# Fitting a minibinder to a DjlA N-terminal domain

How can a small helical protein cover a greasy surface while accommodating the charges around it? This site on a bacterial co-chaperone DjlA N-terminal domain-containing protein mixes small alanines, branched aliphatic residues and aromatic rings with acidic side chains and lysines.

Target sequence: MADWKKVAKAALLSDGRIDTKEVEILKEYIFADGKVDKSELDFLAELKHGSTGSVRAFSELFLEAVKSHMLADGSISDTETKWLRKAIFADQTVDADEIALLKALKAGAKSTSPEFDALYAECVKE

Starting binder, 66 residues: SDEDLLDFIEPLLEELKKTKSPKEKIKLIYQILKLVEQLPGHKPPFAFIKILVEKLYIDILEQAED

All structures and binding effects described here are computed, not measured. Each round mutates the template, meaning the best design so far, and every mutation is in the binder.

## The edge of helix 1 and the face of helix 3

Round 1. What does D7A/P22I do to the starting design?

Prediction: Computed binding is essentially unchanged, and the template stays. Binder Asp7 touches target Met1 and hydrogen-bonds to the backbone of target Ala2, whereas Ala7 only grazes Ala2. Position 22 has no lasting target contact either way, so the hydrogen bond seems dispensable.

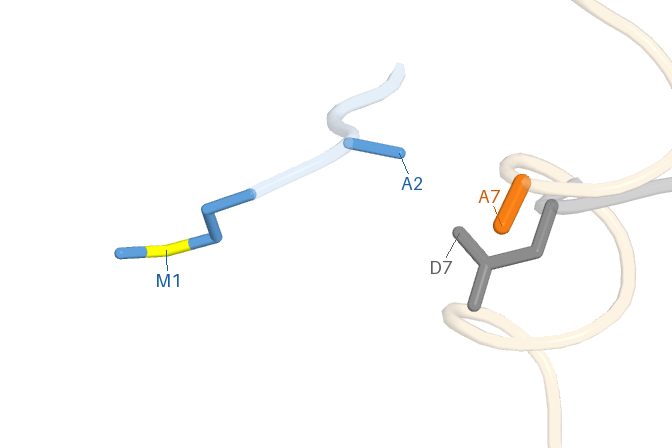
D7A beside target Met1 and Ala2, with the old side chain gray, the new one orange and target residues blue. Only one of the repeated predictions is pictured each time, with dashes for its possible hydrogen bonds; some don't hold up in repeat predictions, and the text doesn't count them.

Round 2. What happens with F48V/I49F, which shifts an aromatic ring one position along helix 3?

Prediction: Computed binding goes down. In the template, Phe48 lies against target Trp4, Ala8, Ile25, Tyr29 and Phe43, and Ile49 against target Trp4, Val7 and Ala8. The variant cannot be placed reliably. A gap at 48 or crowding at 49 could be responsible.

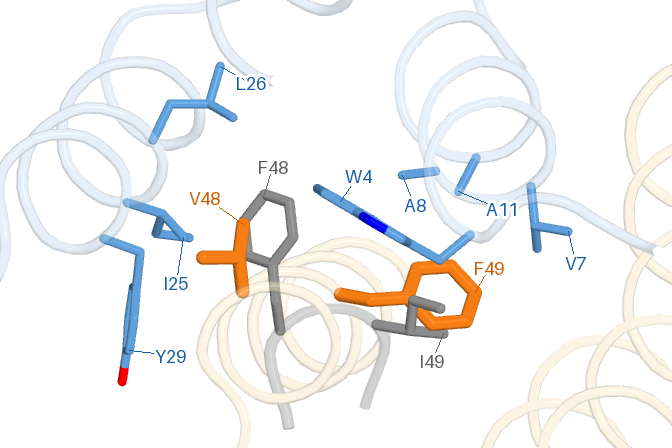
F48V/I49F with target Trp4, Val7, Ala8, Ile25 and Tyr29.

Round 3. How does K17R/I49L fare?

Prediction: Predicted affinity increases, and this becomes the template. Each new residue keeps its predecessor's partners: target Ser14 for Arg17, and target Trp4, Val7 and Ala8 for Leu49. Elsewhere, binder Lys55 gains a salt bridge to target Asp19, binder Asp59 approaches that same acid, and binder Phe48 leaves target Ala8. The binder may seat slightly differently, but neither mutation can be credited alone.

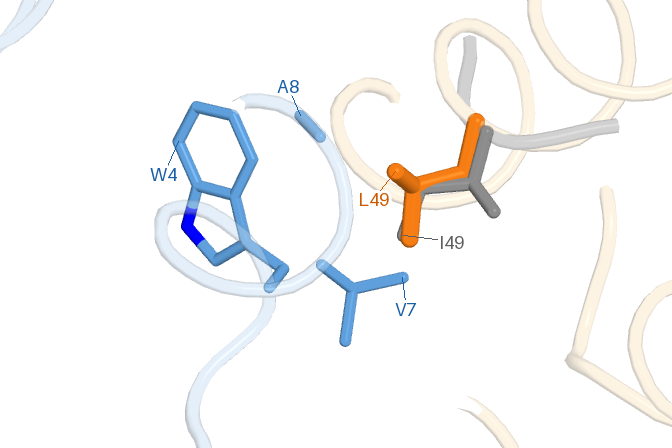
I49L with target Trp4, Val7 and Ala8.

Round 4. What follows when I51R puts a charge on helix 3?

Prediction: Computed binding goes up, and Arg51 is kept. Like isoleucine, it rests on target Ile25, but it also forms a salt bridge with target Glu28. Arginine's hydrocarbon stem and charged tip plausibly suit this border between greasy and acidic surface. Meanwhile, binder Arg17 loses target Ser14, and binder Asp59 nears target Glu22.

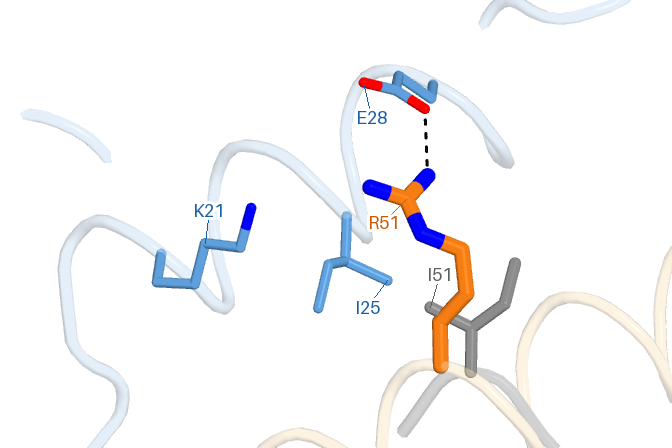
I51R with target Lys21, Ile25 and Glu28.

Round 5. What is the effect of I9M/E24R/L52I?

Prediction: Predicted binding is improved, and all three mutations carry forward. Met9 settles against target Val7, which Ile9 only brushes. Ile52 keeps leucine's contacts with target Leu12 and Ile25 and trades Ala8 for Ala11, while position 24 stays off the interface. Binder Leu56 also gains target Ala11, though binder Leu49 and Lys55 lose target Trp4 and Ile25, respectively. A closer nonpolar fit may explain the gain, but the contributions cannot be separated.

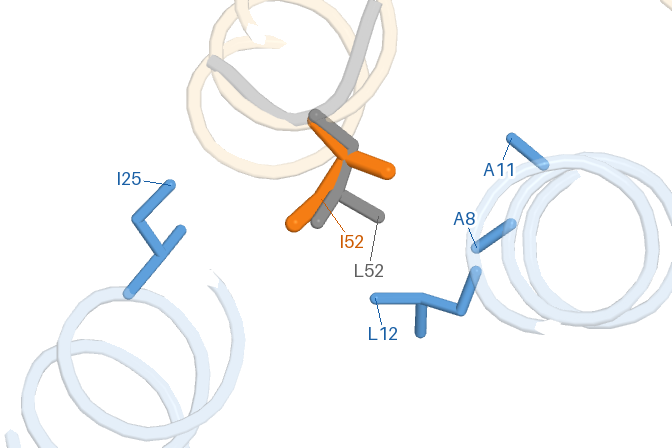
L52I with target Ala8, Ala11, Leu12 and Ile25.

## The binder's tail and the target's alanine patch

Round 6. Does E65A, near the binder's C-terminus, matter?

Prediction: Computed binding holds about level, so the template stands. Neither glutamate nor alanine makes a steady contact with the target here.

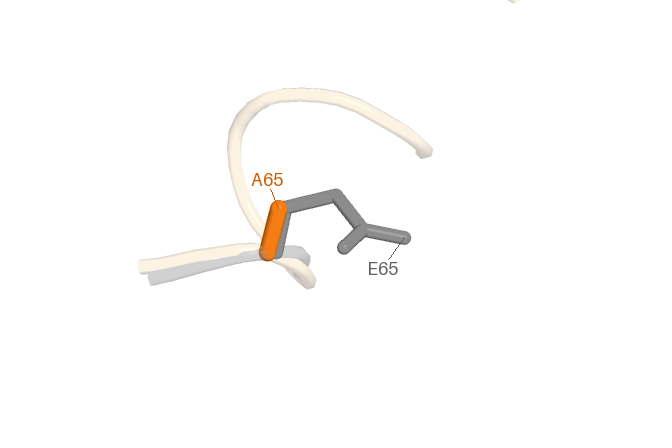
E65A, with no target residue near enough to draw.

Round 7. What comes of adding rings to helix 1 with M9H/L13F?

Prediction: Predicted affinity decreases. His9 retains methionine's contact with target Val7 and adds target Lys6, while Phe13 meets the same target Val7, Ala10 and Ala11 as leucine. These contacts do not explain the loss, though histidine's polarity or phenylalanine's bulk might.

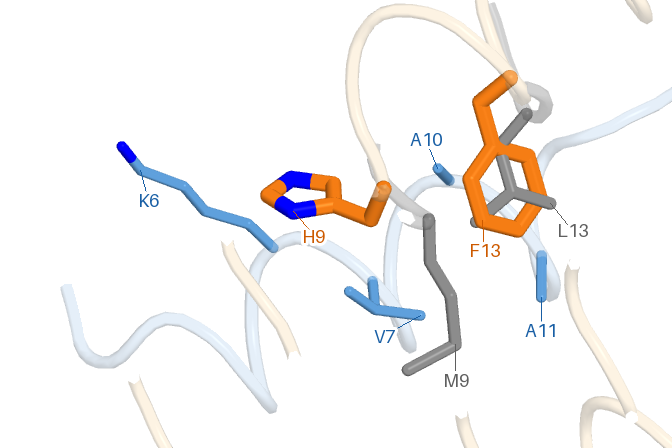
M9H/L13F with target Lys6, Val7, Ala10 and Ala11.

Round 8. How does the template respond to I52Y/L56V?

Prediction: Computed binding goes down sharply, and no dependable complex emerges. Template Ile52 sits among target Ala11, Leu12 and Ile25, and Leu56 reaches target Ala11 and Ser14. Tyrosine may be too large for its space, valine too short for its own, or both.

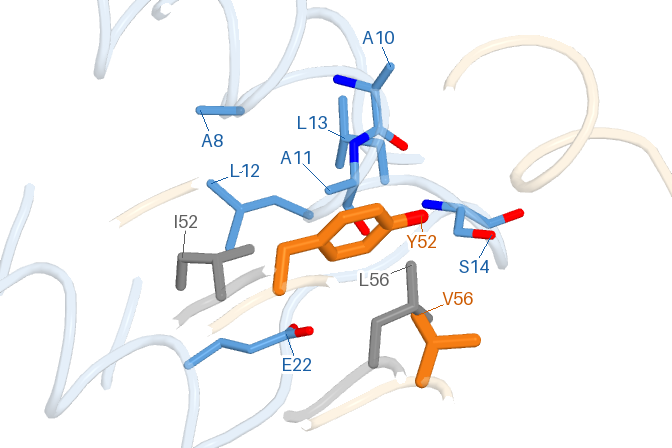
I52Y/L56V laid onto the template's pose, near target Ala8, Ala11, Leu12, Ser14 and Glu22.

## Around target Glu28 and Trp4

Round 9. What if R51A shortens the arginine to a methyl group?

Prediction: Predicted binding is reduced. Ala51 still touches target Ile25, as binder Lys55 now does, but the salt bridge to target Glu28 is gone. This suggests that a long side chain with a polar tip is useful here.

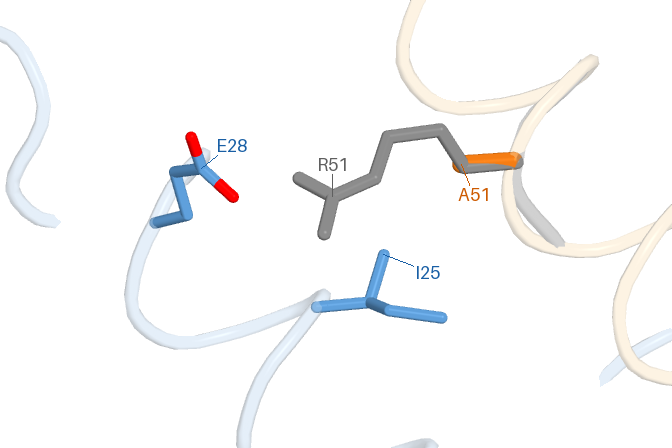
R51A with target Ile25 and Glu28.

Round 10. Where does L6Y/R51Y lead?

Prediction: Predicted affinity decreases greatly. In the template, Leu6 nestles against target Asp3, Trp4 and Val7, and Arg51 spans target Ile25 and Glu28. The variant's placement is too uncertain to read contacts from. Tyrosine cannot replace arginine's charge and may crowd position 6, but either mutation could dominate.

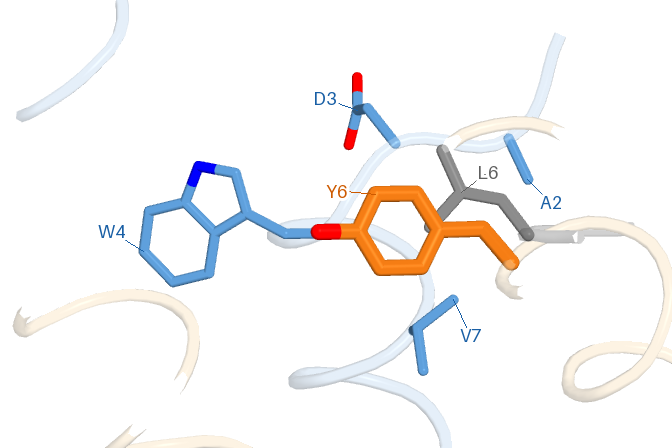
L6Y with target Ala2, Asp3, Trp4 and Val7.

Round 11. What about L6R/F48W?

Prediction: Computed binding goes far down, leaving no trustworthy bound arrangement. Arginine brings charge to the spot where Leu6 covers target Trp4 and Val7, albeit near target Asp3. Tryptophan may overfill the pocket that target Trp4, Ile25, Leu26, Tyr29 and Phe43 form around binder Phe48. Neither effect is isolated.

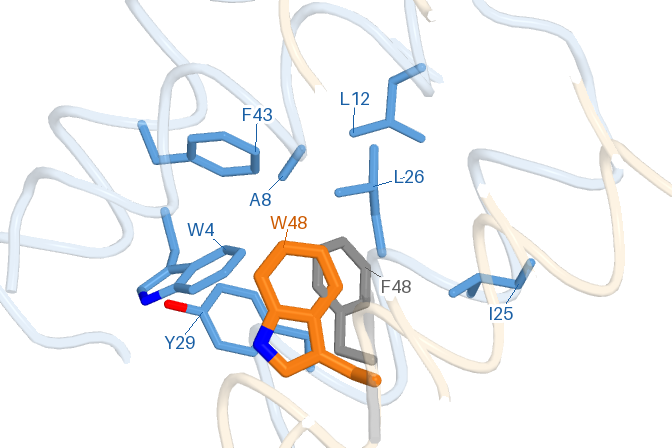
F48W with target Trp4, Ile25, Leu26, Tyr29 and Phe43.

Round 12. How do the smaller side chains of F48V/R51A/I52V perform?

Prediction: Predicted binding is strongly reduced, and the binder's position becomes uncertain. The mutations remove the pocket's ring, the bridge to target Glu28 and a carbon from the side chain facing target Ala11, Leu12 and Ile25. R51A alone costs less, so one or both valines probably add to the loss.

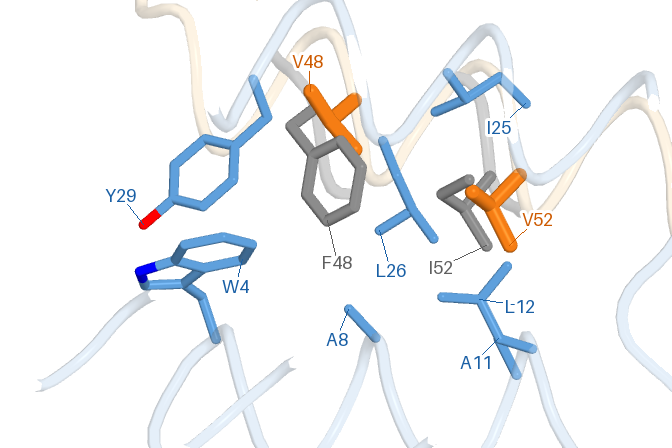
F48V/I52V with target Trp4, Ala11, Leu12, Ile25, Leu26 and Tyr29.

## The rim and the aromatic pocket

Round 13. What does L16H do at the rim?

Prediction: Computed binding goes down. Leucine and histidine both merely skim target Ser14, so the contacts offer no explanation. Leucine might support the binder's own fold better.

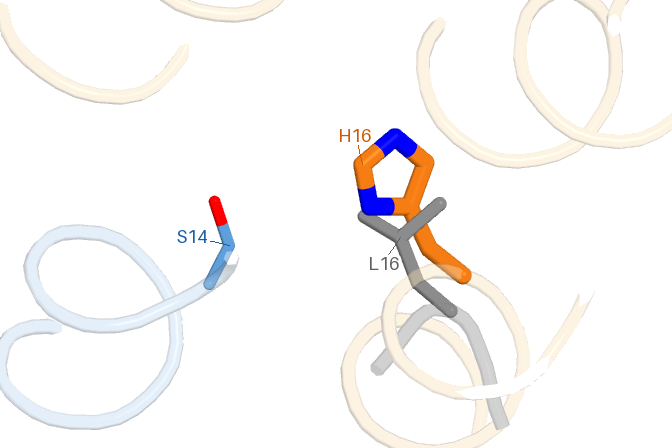
L16H beside target Ser14.

Round 14. What difference does the added hydroxyl of F48Y make?

Prediction: Predicted affinity decreases. Tyr48 keeps target Ile25 and Tyr29 and picks up Glu28, but loses Trp4, Leu26 and Phe43. Binder Leu49 regains target Trp4, while binder Ile52 loses target Ala11. Burying a hydroxyl is costly, which may draw the ring toward the pocket's polar edge.

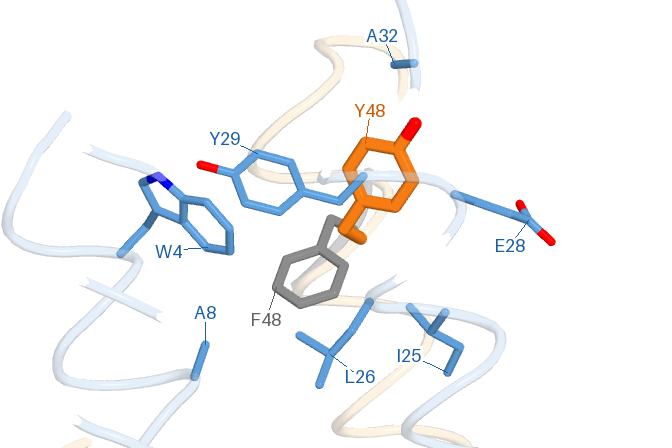
F48Y with target Trp4, Ile25, Leu26, Glu28 and Tyr29.

## The outer surface and the middle of helix 3

Round 15. What results from P11S/D66Q?

Prediction: Computed binding goes up, and both mutations join the template. Neither position holds a target contact before or after, so any reason is indirect. Removing proline may steady helix 1, and removing a negative charge may ease repulsion from the target's acids.

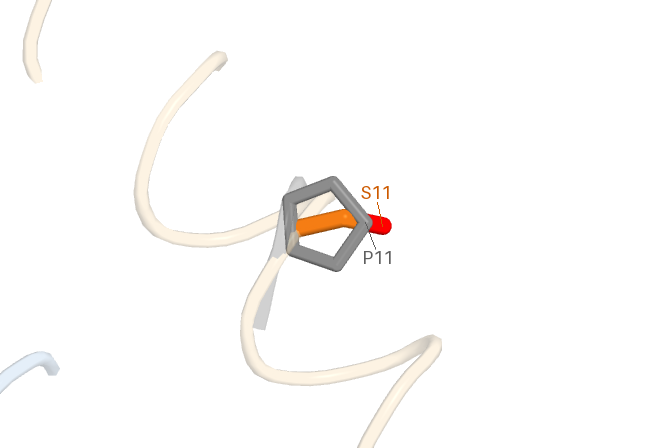
P11S, with no target residue within drawing range.

Round 16. Does the extra carbon of V53I change anything?

Prediction: Predicted binding is about unchanged, and Val53 stays. Valine has no regular partner on the target, and isoleucine's glancing touch on target Ala11 apparently adds little.

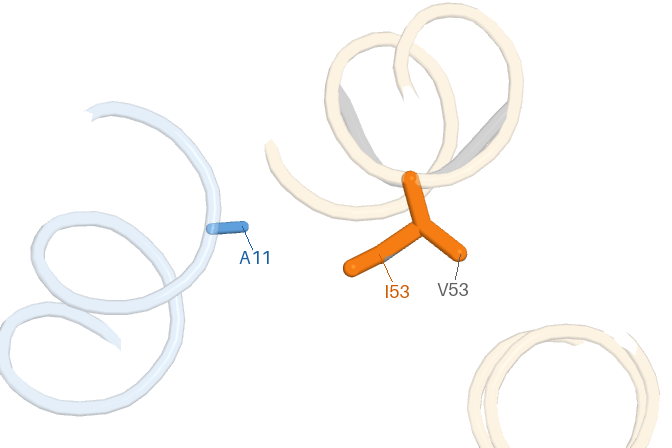
V53I near target Ala11.

Round 17. How does D7G/R51Q/I52V compare with the template?

Prediction: Predicted affinity stays about the same, and the template is retained. Position 7 is off the interface in both designs. Gln51 keeps target Ile25 without the Glu28 salt bridge, and Val52 keeps target Ala11 and Leu12 but loses Ile25. The bridge therefore seems not to be essential. Glutamine's length and polarity may serve where alanine does not, although the mutations could also offset one another.

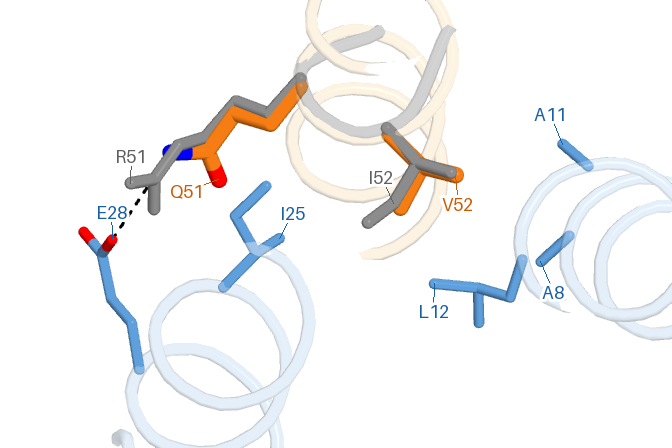
R51Q/I52V with target Ala8, Ala11, Leu12, Ile25 and Glu28.

## The whole interface

The best design is the template from round 15, which carries I9M/P11S/K17R/E24R/I49L/I51R/L52I/D66Q. Its predicted binding is greatly improved over the start, and its interface is modelled with confidence.

Final sequence: SDEDLLDFMESLLEELRKTKSPKRKIKLIYQILKLVEQLPGHKPPFAFLKRIVEKLYIDILEQAEQ

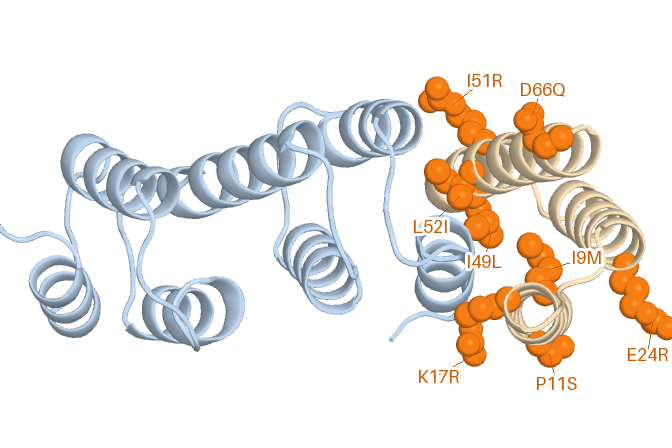
The final complex, with the target pale blue, the binder pale orange and side chains that differ from the start as orange spheres.

The predictions favor a nonpolar face built from two binder helices. On helix 3, they prefer phenylalanine at 48, enclosed by target Trp4, Ile25, Leu26, Tyr29 and Phe43, with medium aliphatic side chains at 49, 52 and 56. On helix 1, Leu6, Met9 and Leu13 cover target Val7 and its neighbors.

At the border, they favor a long, polar-tipped residue at 51, with arginine best supported because it reaches both target Ile25 and Glu28. Binder Lys55 pairs with target Asp19 and Glu22, while binder Asp59 sits near those same acids, though neither position is tested by mutation.

The predictions argue against tyrosine at 48, alanine at 51 and histidine at 16. With less certainty, since these come in combinations, they also disfavor valine or tryptophan at 48, arginine at 6, valine at 56, and rings at 6, 9, 13, 49, 51 or 52.